Biochemist: The target is a hemerythrin-like domain-containing protein from Actinomycetota, and the binder is a nanobody.

Target sequence: MCSYCGCKDIDLIGRYMDEHEQLVNELGILRRACDKQDLDAVQAACAHLAGLMQPHFDSEERSLFAVLREDEDFTEHVDDLCAEHGDLWGLFDAVKQGDFGGYKAFEDRLRVHMDREDNGLFPAAAVSLDGPSWERIMELA

Starting nanobody: EVQLVESGGGLVQAGESLRLSCAASGSIFDANFIGWYRQPPGKQREGVAAILLGDLAAYAESVKGRFAISKANAKNTVYLQMNSLRPEDTAVYYCKVMLGRDEYWGQGTQVTVSS

This is the structural model for those sequences.
């Protein structure tokens, strides 16, 4: 919780953190479907989860990440987070296609990724970016 | 559980330097975020500098080029080197560490810059 740093008070950061909580809630549904080895239920849960992940990752990449990438201090870190989105889609696709044991790796990697954003990048962006930068990010989100 | 203790604050003249330290009671090597914040008199706490995993250092615009954040993992200590201090840098300075979802704050150290 960034109550002392104020990063959650930035509208976009609050939205992304809320979307992370939605993703966590949907992971439970997918886990139960995988535990039952129910392919139809897994594919339905994956369709719903992808409907959350795709717009979320796309918004981060075209807005916050794009603007942060212009700052040489952030470029490598942001590129790593972008690459993690690709890795997560790979893990997700394996589960969707029937590798139900892969769910744990997918969940663990997604949770670590979201922690690196919520508890790393987002507070750092709040420290570093000025008002005009946030206005531009919000236009692109 | 990690406890953080800031030190190195004090009274200095404008243009002088100070180095703040934040000693952690446990390992901070894997911290997602390590940062310095400050609370000026009568104002809300604001971010000053941060280090992320992979050693990205980020700074508030008002301190870029004057302040430098660093860490010594072997000593579980983070530093804030503050050069060319100005009266508007007067504040209580706090360190913050995020280990996973856990947030830790120090008690703060007073920095006063007189003109």
């Amino acid at each position: 919780m960034c109550s002392y740093c104020g990063c959650k008070d930035i509208d976009l950061i609050g939205r992304y953190m809320d979307e992370h909580e939605q993703l966590v809630n949907e992971l439970g549904i997918l886990r139960r479907a995988c535990d039952k080895q129910d392919l139809d239920a897994v594919q339905a849960a994956c369709a719903h989860l992808a409907g959350l992940m795709q717009p979320h990752f796309d918004s981060e990449e075209r807005s916050l990440f794009a603007v942060l990438r212009e700052d040489e201090d952030f470029t490598e870190h942001v590129d790593d987070l972008c690459a993690e989105h690709g890795d997560l889609w790979g893990l997700f696709d394996a589960v969707k296609q029937g590798d139900f044991g892969g769910y744990k790796a997918f969940e663990d990697r997604l949770r670590v990724h979201m922690d690196r954003e919520d508890n790393g990048l987002f507070p750092a962006a709040a420290v570093s970016l000025d008002g005009p930068s946030w206005e531009r990010i919000m236009e692109l989100a | 559980e990690v406890q953080l203790v800031e030190s190195g604050g004090g009274l200095v003249q404008a243009g002088e330097s100070l180095r703040l330290s934040c000693a952690a009671s446990g390992s901070i090597f894997d911290a997602n975020f390590i940062g310095w914040y400050r609370q000026p008199p009568g104002k809300q706490r604001e971010g000053v500098a941060a280090i992320l995993l992979g050693d990205l250092a980020a700074y508030a615009e008002s301190v870029k080029g004057r302040f430098a954040i660093s860490k010594a993992n072997a000593k579980n200590t983070v530093y804030l080197q503050m050069n060319s201090l100005r009266p508007e840098d007067t504040a209580v300075y706090y360190c913050k560490v995020m280990l996973g979802r856990d947030e830790y704050w120090g008690q703060g150290t007073q920095v006063t810059v007189s003109s």

Where does the nanobody sit?

Structural biologist: The site combines target helix residues, including D73, F74, H77, R116, N119, P123 and A124, with loop residue G120 and the N-terminal stretch. Nanobody F33 in CDR1 rests on target G120, P123 and A124, while L52 in CDR2 lies against H77, G120, L121 and A124. CDR3 meets target N119, and the framework covers Y4 and C5. Numbering is sequential along each chain, not by an antibody scheme. However plausible, these structures and outcomes are all computed, not measured.

Biochemist: What happens with Y59W+E103D?

Structural biologist: That design ranks worse than the start, which remains the baseline. In CDR2, Y59 only grazes target V127 and S128, and the larger tryptophan adds just a brush with D73. In CDR3, the shorter D103 gives up a faint touch on target M1 and C2. Nanobody M98 gains contact with target P123, but framework K64 loses its salt bridge to target D71. Neither mutation can be blamed individually.

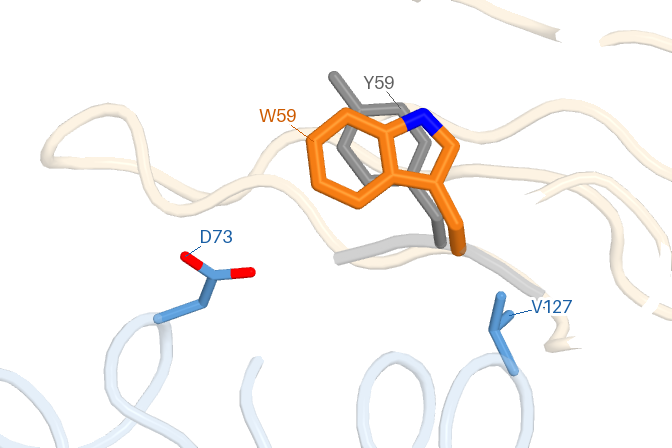
Y59W beside target D73 and V127, with the old side chain gray, the new one orange and target residues blue. The close-ups each come from a single predicted structure, whose polar contacts are dashed; the text counts only contacts that most of the models share.

Biochemist: And M98A in CDR3?

Structural biologist: It ranks better and becomes the baseline. Methionine lies against target N119, which alanine scarcely reaches, but nanobody R101 gains a salt bridge to target D115. Removing bulk may let the loop settle more favorably.

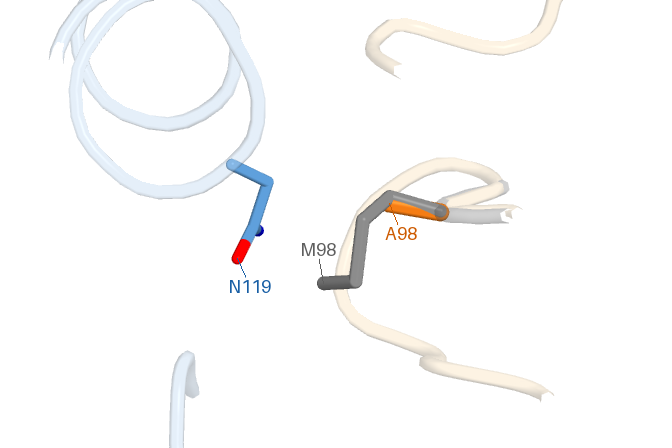
M98A beside target N119.

Biochemist: What about L53D+A57K in CDR2?

Structural biologist: The pair ranks better, and both carry forward. L53 only skims target H77 and R116, whereas D53 makes a backbone hydrogen bond to H77 and a salt bridge with the positively charged R116. Position 57 grazes target D73 either way. Nanobody A98 closes onto target N119, although N32 loses target R116 and R101 loses its bridge to target D115. The new charge pairing is a likely explanation, but this design doesn't separate the mutations.

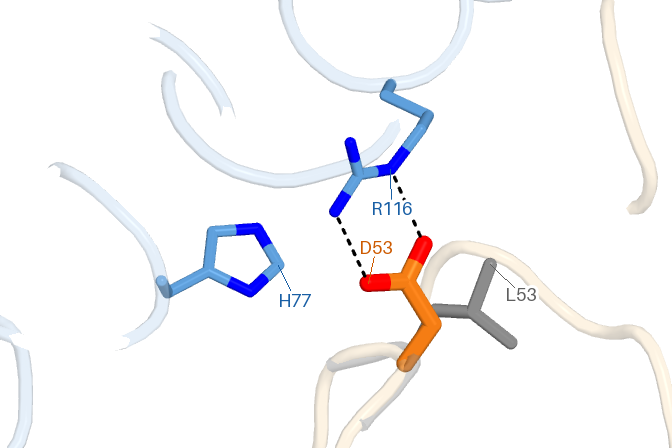
L53D with target H77 and R116.

Biochemist: How does F33D in CDR1 fare?

Structural biologist: It ranks far worse. The phenyl ring covers target G120, P123 and A124; aspartate meets N119 and G120, leaving the proline and alanine behind. Nanobody A58 also loses target F74. A short, charged side chain is probably a poor match for this nonpolar patch, which offers little to replace the water it sheds.

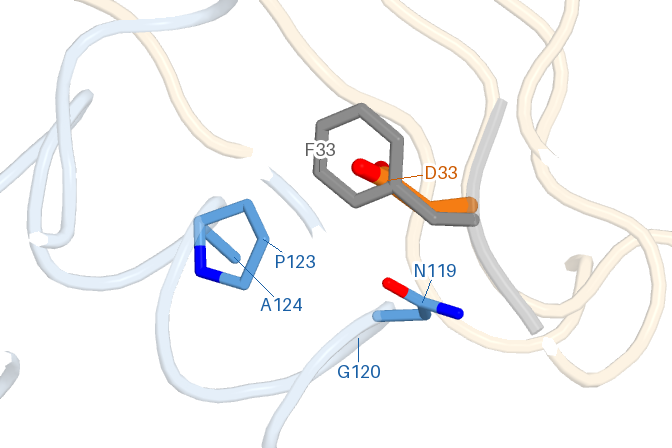
F33D with target N119, G120, P123 and A124.

Biochemist: What does I34L+A58H+A98G do?

Structural biologist: It ranks about the same, so the baseline stays. Position 34 in CDR1 has no stable target contact before or after. In CDR2, A58 touches target F74, and histidine extends that to D73, A124 and S128. G98 loosens on target N119, while nanobody D102 gains a backbone hydrogen bond there. D53 still rests on target H77 but loses its hydrogen bond and salt bridge, so gains and losses may cancel.

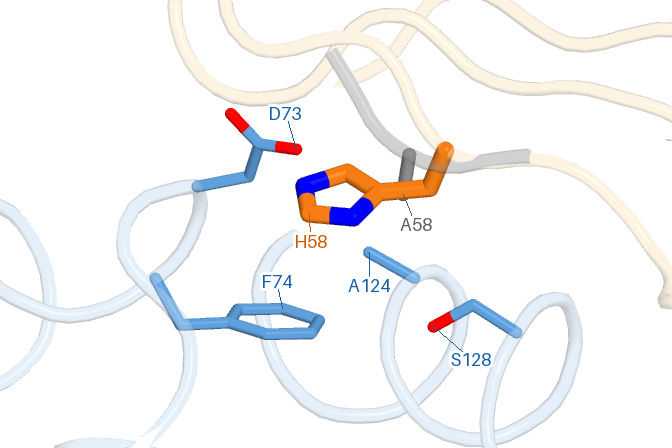
A58H with target D73, F74, A124 and S128.

Biochemist: And D55G+A58H, both in CDR2?

Structural biologist: This one ranks far worse. Position 55 makes no lasting target contact as either residue. H58 spreads over target D73, F74 and A124, but nanobody L56 comes away from F74 and H77. Histidine and leucine may compete for room in this version of the loop.

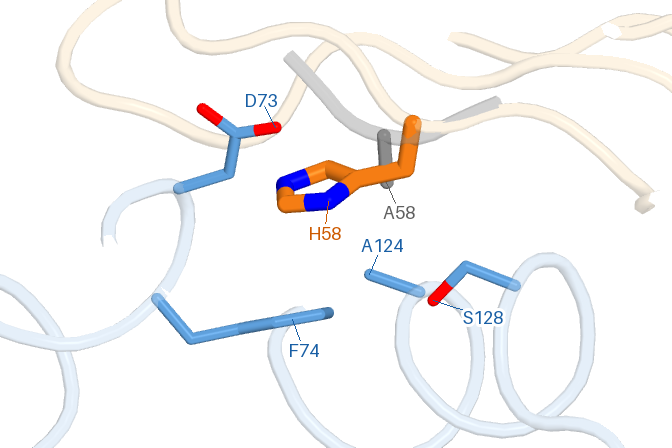
A58H amid target D73, F74, A124 and S128.

Biochemist: What comes of D53I?

Structural biologist: It ranks worse. Isoleucine cannot form the salt bridge with target R116, and the backbone hydrogen bond to H77 fades to a glancing touch. Nanobody A98 also slips from target N119. This single mutation supports the idea that aspartate suits the polar surroundings better than a hydrophobic residue does.

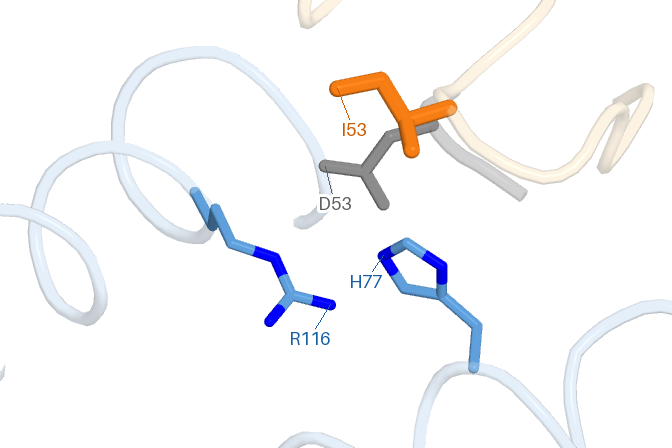
D53I with target H77 and R116.

Biochemist: How about F29A+A58H+A98G?

Structural biologist: The ranking is essentially unchanged, and none of these is kept. Position 29 in CDR1 has no consistent target contact either way. H58 adds target D73 to F74, while nanobody L56 loses both. G98 again eases off target N119 as nanobody D102 gains a backbone hydrogen bond to it, and D53 loses its own to target H77. It looks like an even trade.

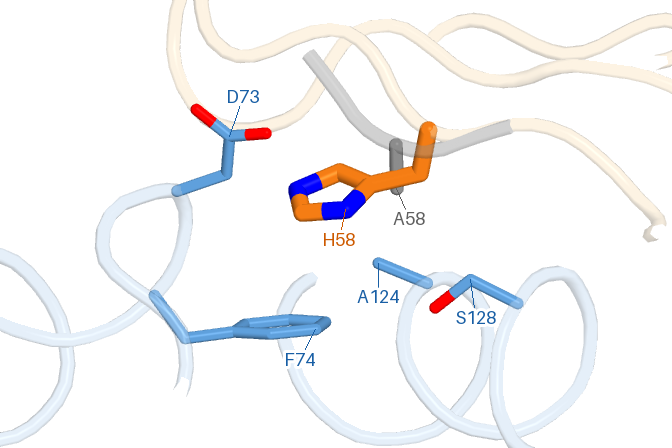
A58H near target D73, F74, A124 and S128.

Biochemist: What happens with D55G+L56G+A58H?

Structural biologist: It ranks better, and all three join the baseline. Position 55 still has no stable target contact. G56 gives up leucine's hold on target D73, F74 and H77, merely brushing D73, while H58 covers D73, F74 and A124. Nanobody L52 gains target F74, R45 meets target Y4, and N32 hydrogen-bonds to the backbone of target D115.

Only L56G separates this design from the far worse D55G+A58H, so it makes the difference in that setting. Glycine may supply the room or flexibility for H58 and L52 to settle together.

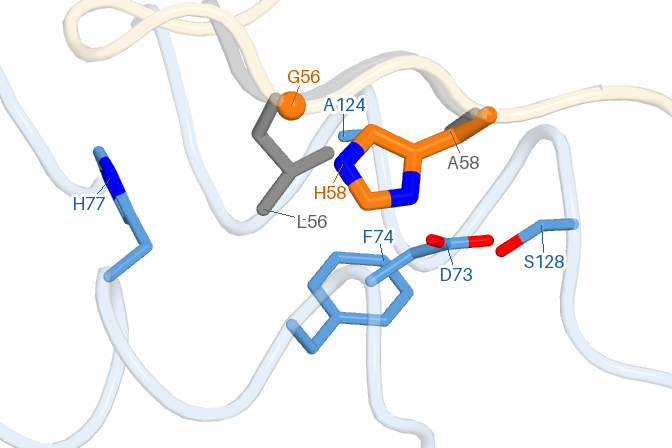
A58H and L56G with target D73, F74, H77, A124 and S128.

Biochemist: And N32D+D53I+H58A?

Structural biologist: That combination ranks far worse. D32 in CDR1 trades the hydrogen bond to target D115 for a salt bridge with R116. I53 lies against target H77 without aspartate's polar bonds, and A58 retains only target F74. Nanobody L52 shifts toward target D73, losing H77, G120 and L121. Moving the negative charge apparently cannot offset these losses, though each mutation's share is unclear.

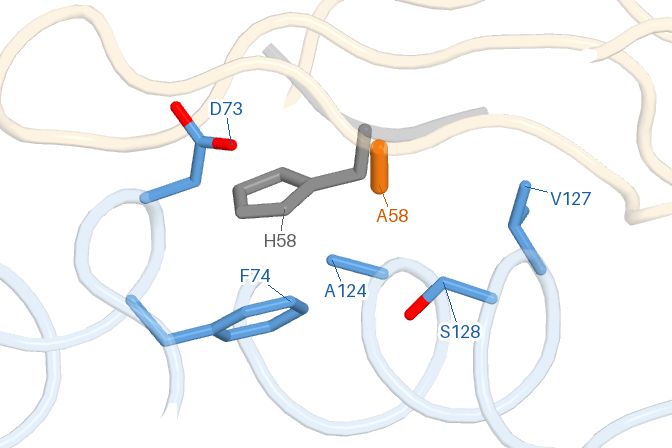
H58A with target D73, F74, A124, V127 and S128.

Biochemist: What about K96L+R101K in CDR3?

Structural biologist: It ranks worse. K96 lightly touches target C2, C5 and P123; leucine instead settles on Y4, which nanobody R45 loses. K101 keeps the backbone hydrogen bond to target N119 and avoids arginine's close approach to the like-charged target R111. That ought to help, so the contacts don't clearly explain the result.

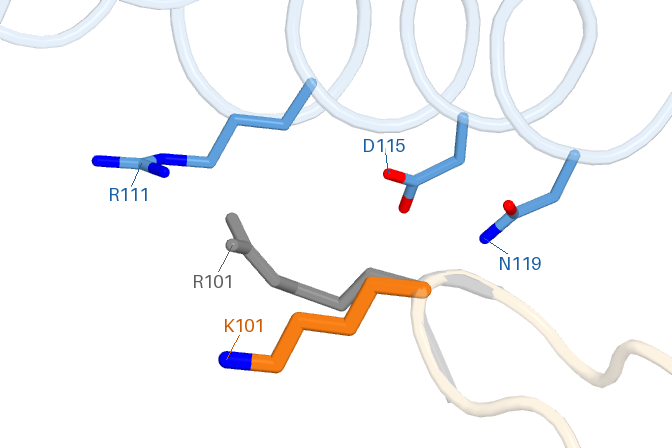
R101K with target R111, D115 and N119.

Biochemist: How does G56R fare?

Structural biologist: It ranks far worse. Where glycine only brushes target D73, arginine leans on it and forms salt bridges with D73 and E76. Yet nanobody L52 loses target F74 and L121, and N32 loses its hydrogen bond to target D115. Bulk here probably displaces neighbors whose contacts matter more than the added charge pairs.

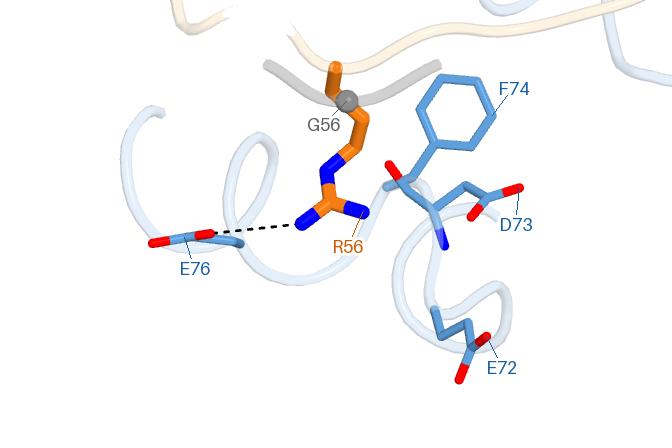
G56R with target E72, D73, F74 and E76.

Biochemist: And F33L?

Structural biologist: It ranks about level with the baseline, which keeps F33. Leucine covers the same target G120, P123 and A124. Set beside F33D, this suggests that the patch needs a hydrophobic partner, though not necessarily an aromatic one.

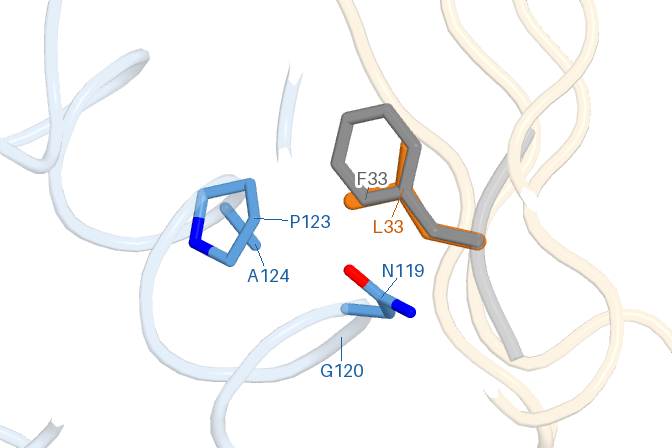
F33L with target N119, G120, P123 and A124.

Biochemist: What does F33L+L52R+D102Y do?

Structural biologist: The design ranks far worse, and its placement is too uncertain to read new contacts. In the baseline, L52 nestles among target F74, H77, G120, L121 and A124, while D102 in CDR3 just grazes target N119. Since F33L is tolerated alone, I suspect the long, charged arginine in that largely nonpolar spot, but D102Y could contribute.

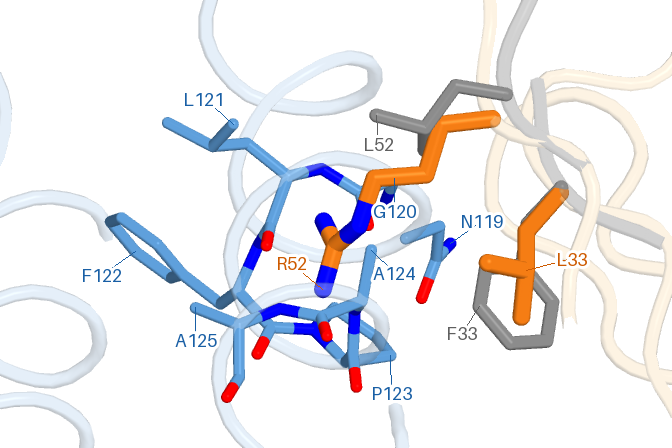
L52R and F33L, with the variant laid onto the earlier design's pose, beside target N119 through A125.

Biochemist: How about F29A+I34L+H58N?

Structural biologist: It ranks much the same, and the baseline stands. Positions 29 and 34 still lack stable target contacts. N58 keeps target F74 but loses D73 and A124, and nanobody N32 loses its hydrogen bond to target D115. Those contacts appear dispensable in this combination.

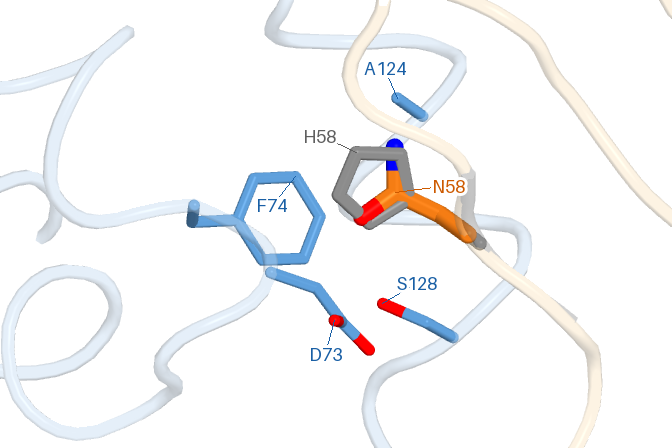
H58N with target D73, F74, A124 and S128.

Biochemist: Which design is best overall?

Structural biologist: The one carrying L53D+D55G+L56G+A57K+A58H+M98A. It ranks far better than the start, and its interface is predicted with confidence.

Final nanobody: EVQLVESGGGLVQAGESLRLSCAASGSIFDANFIGWYRQPPGKQREGVAAILDGGGKHYAESVKGRFAISKANAKNTVYLQMNSLRPEDTAVYYCKVALGRDEYWGQGTQVTVSS

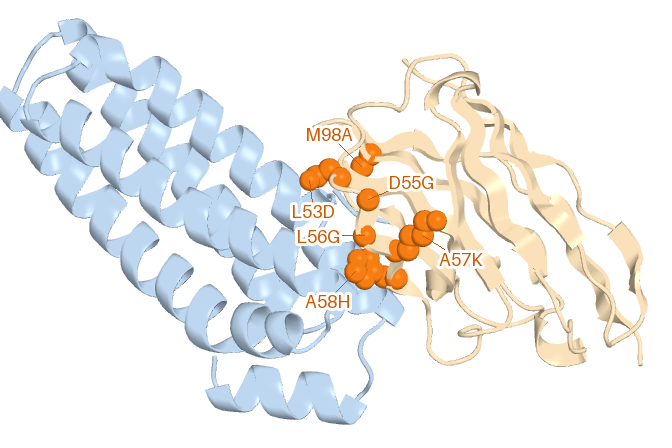
The whole final complex, with the target pale blue, the nanobody pale orange and side chains that differ from the start as orange spheres.

Biochemist: So what does this target want from a binder?

Structural biologist: The predictions favor a hydrophobic center: phenylalanine or leucine at nanobody position 33 over target G120, P123 and A124, and leucine at 52 against target F74, H77 and L121. Beside it, they favor aspartate at 53 to pair with target R116.

In CDR2, they favor glycine at 56 when G55 and H58 are present, with histidine or perhaps asparagine at 58 on target F74. In CDR3, they prefer a small alanine to methionine at 98, while G100 and R101 make backbone hydrogen bonds to target N119. Framework Y37, R45 and W105 cover target Y4 and C5, though no mutation probes them directly.

They argue against aspartate at nanobody position 33, a hydrophobic residue at 53, bulk at 56 alongside G55 and H58, and probably arginine at 52. They also disfavor new salt bridges that come at the expense of the central packing around L52.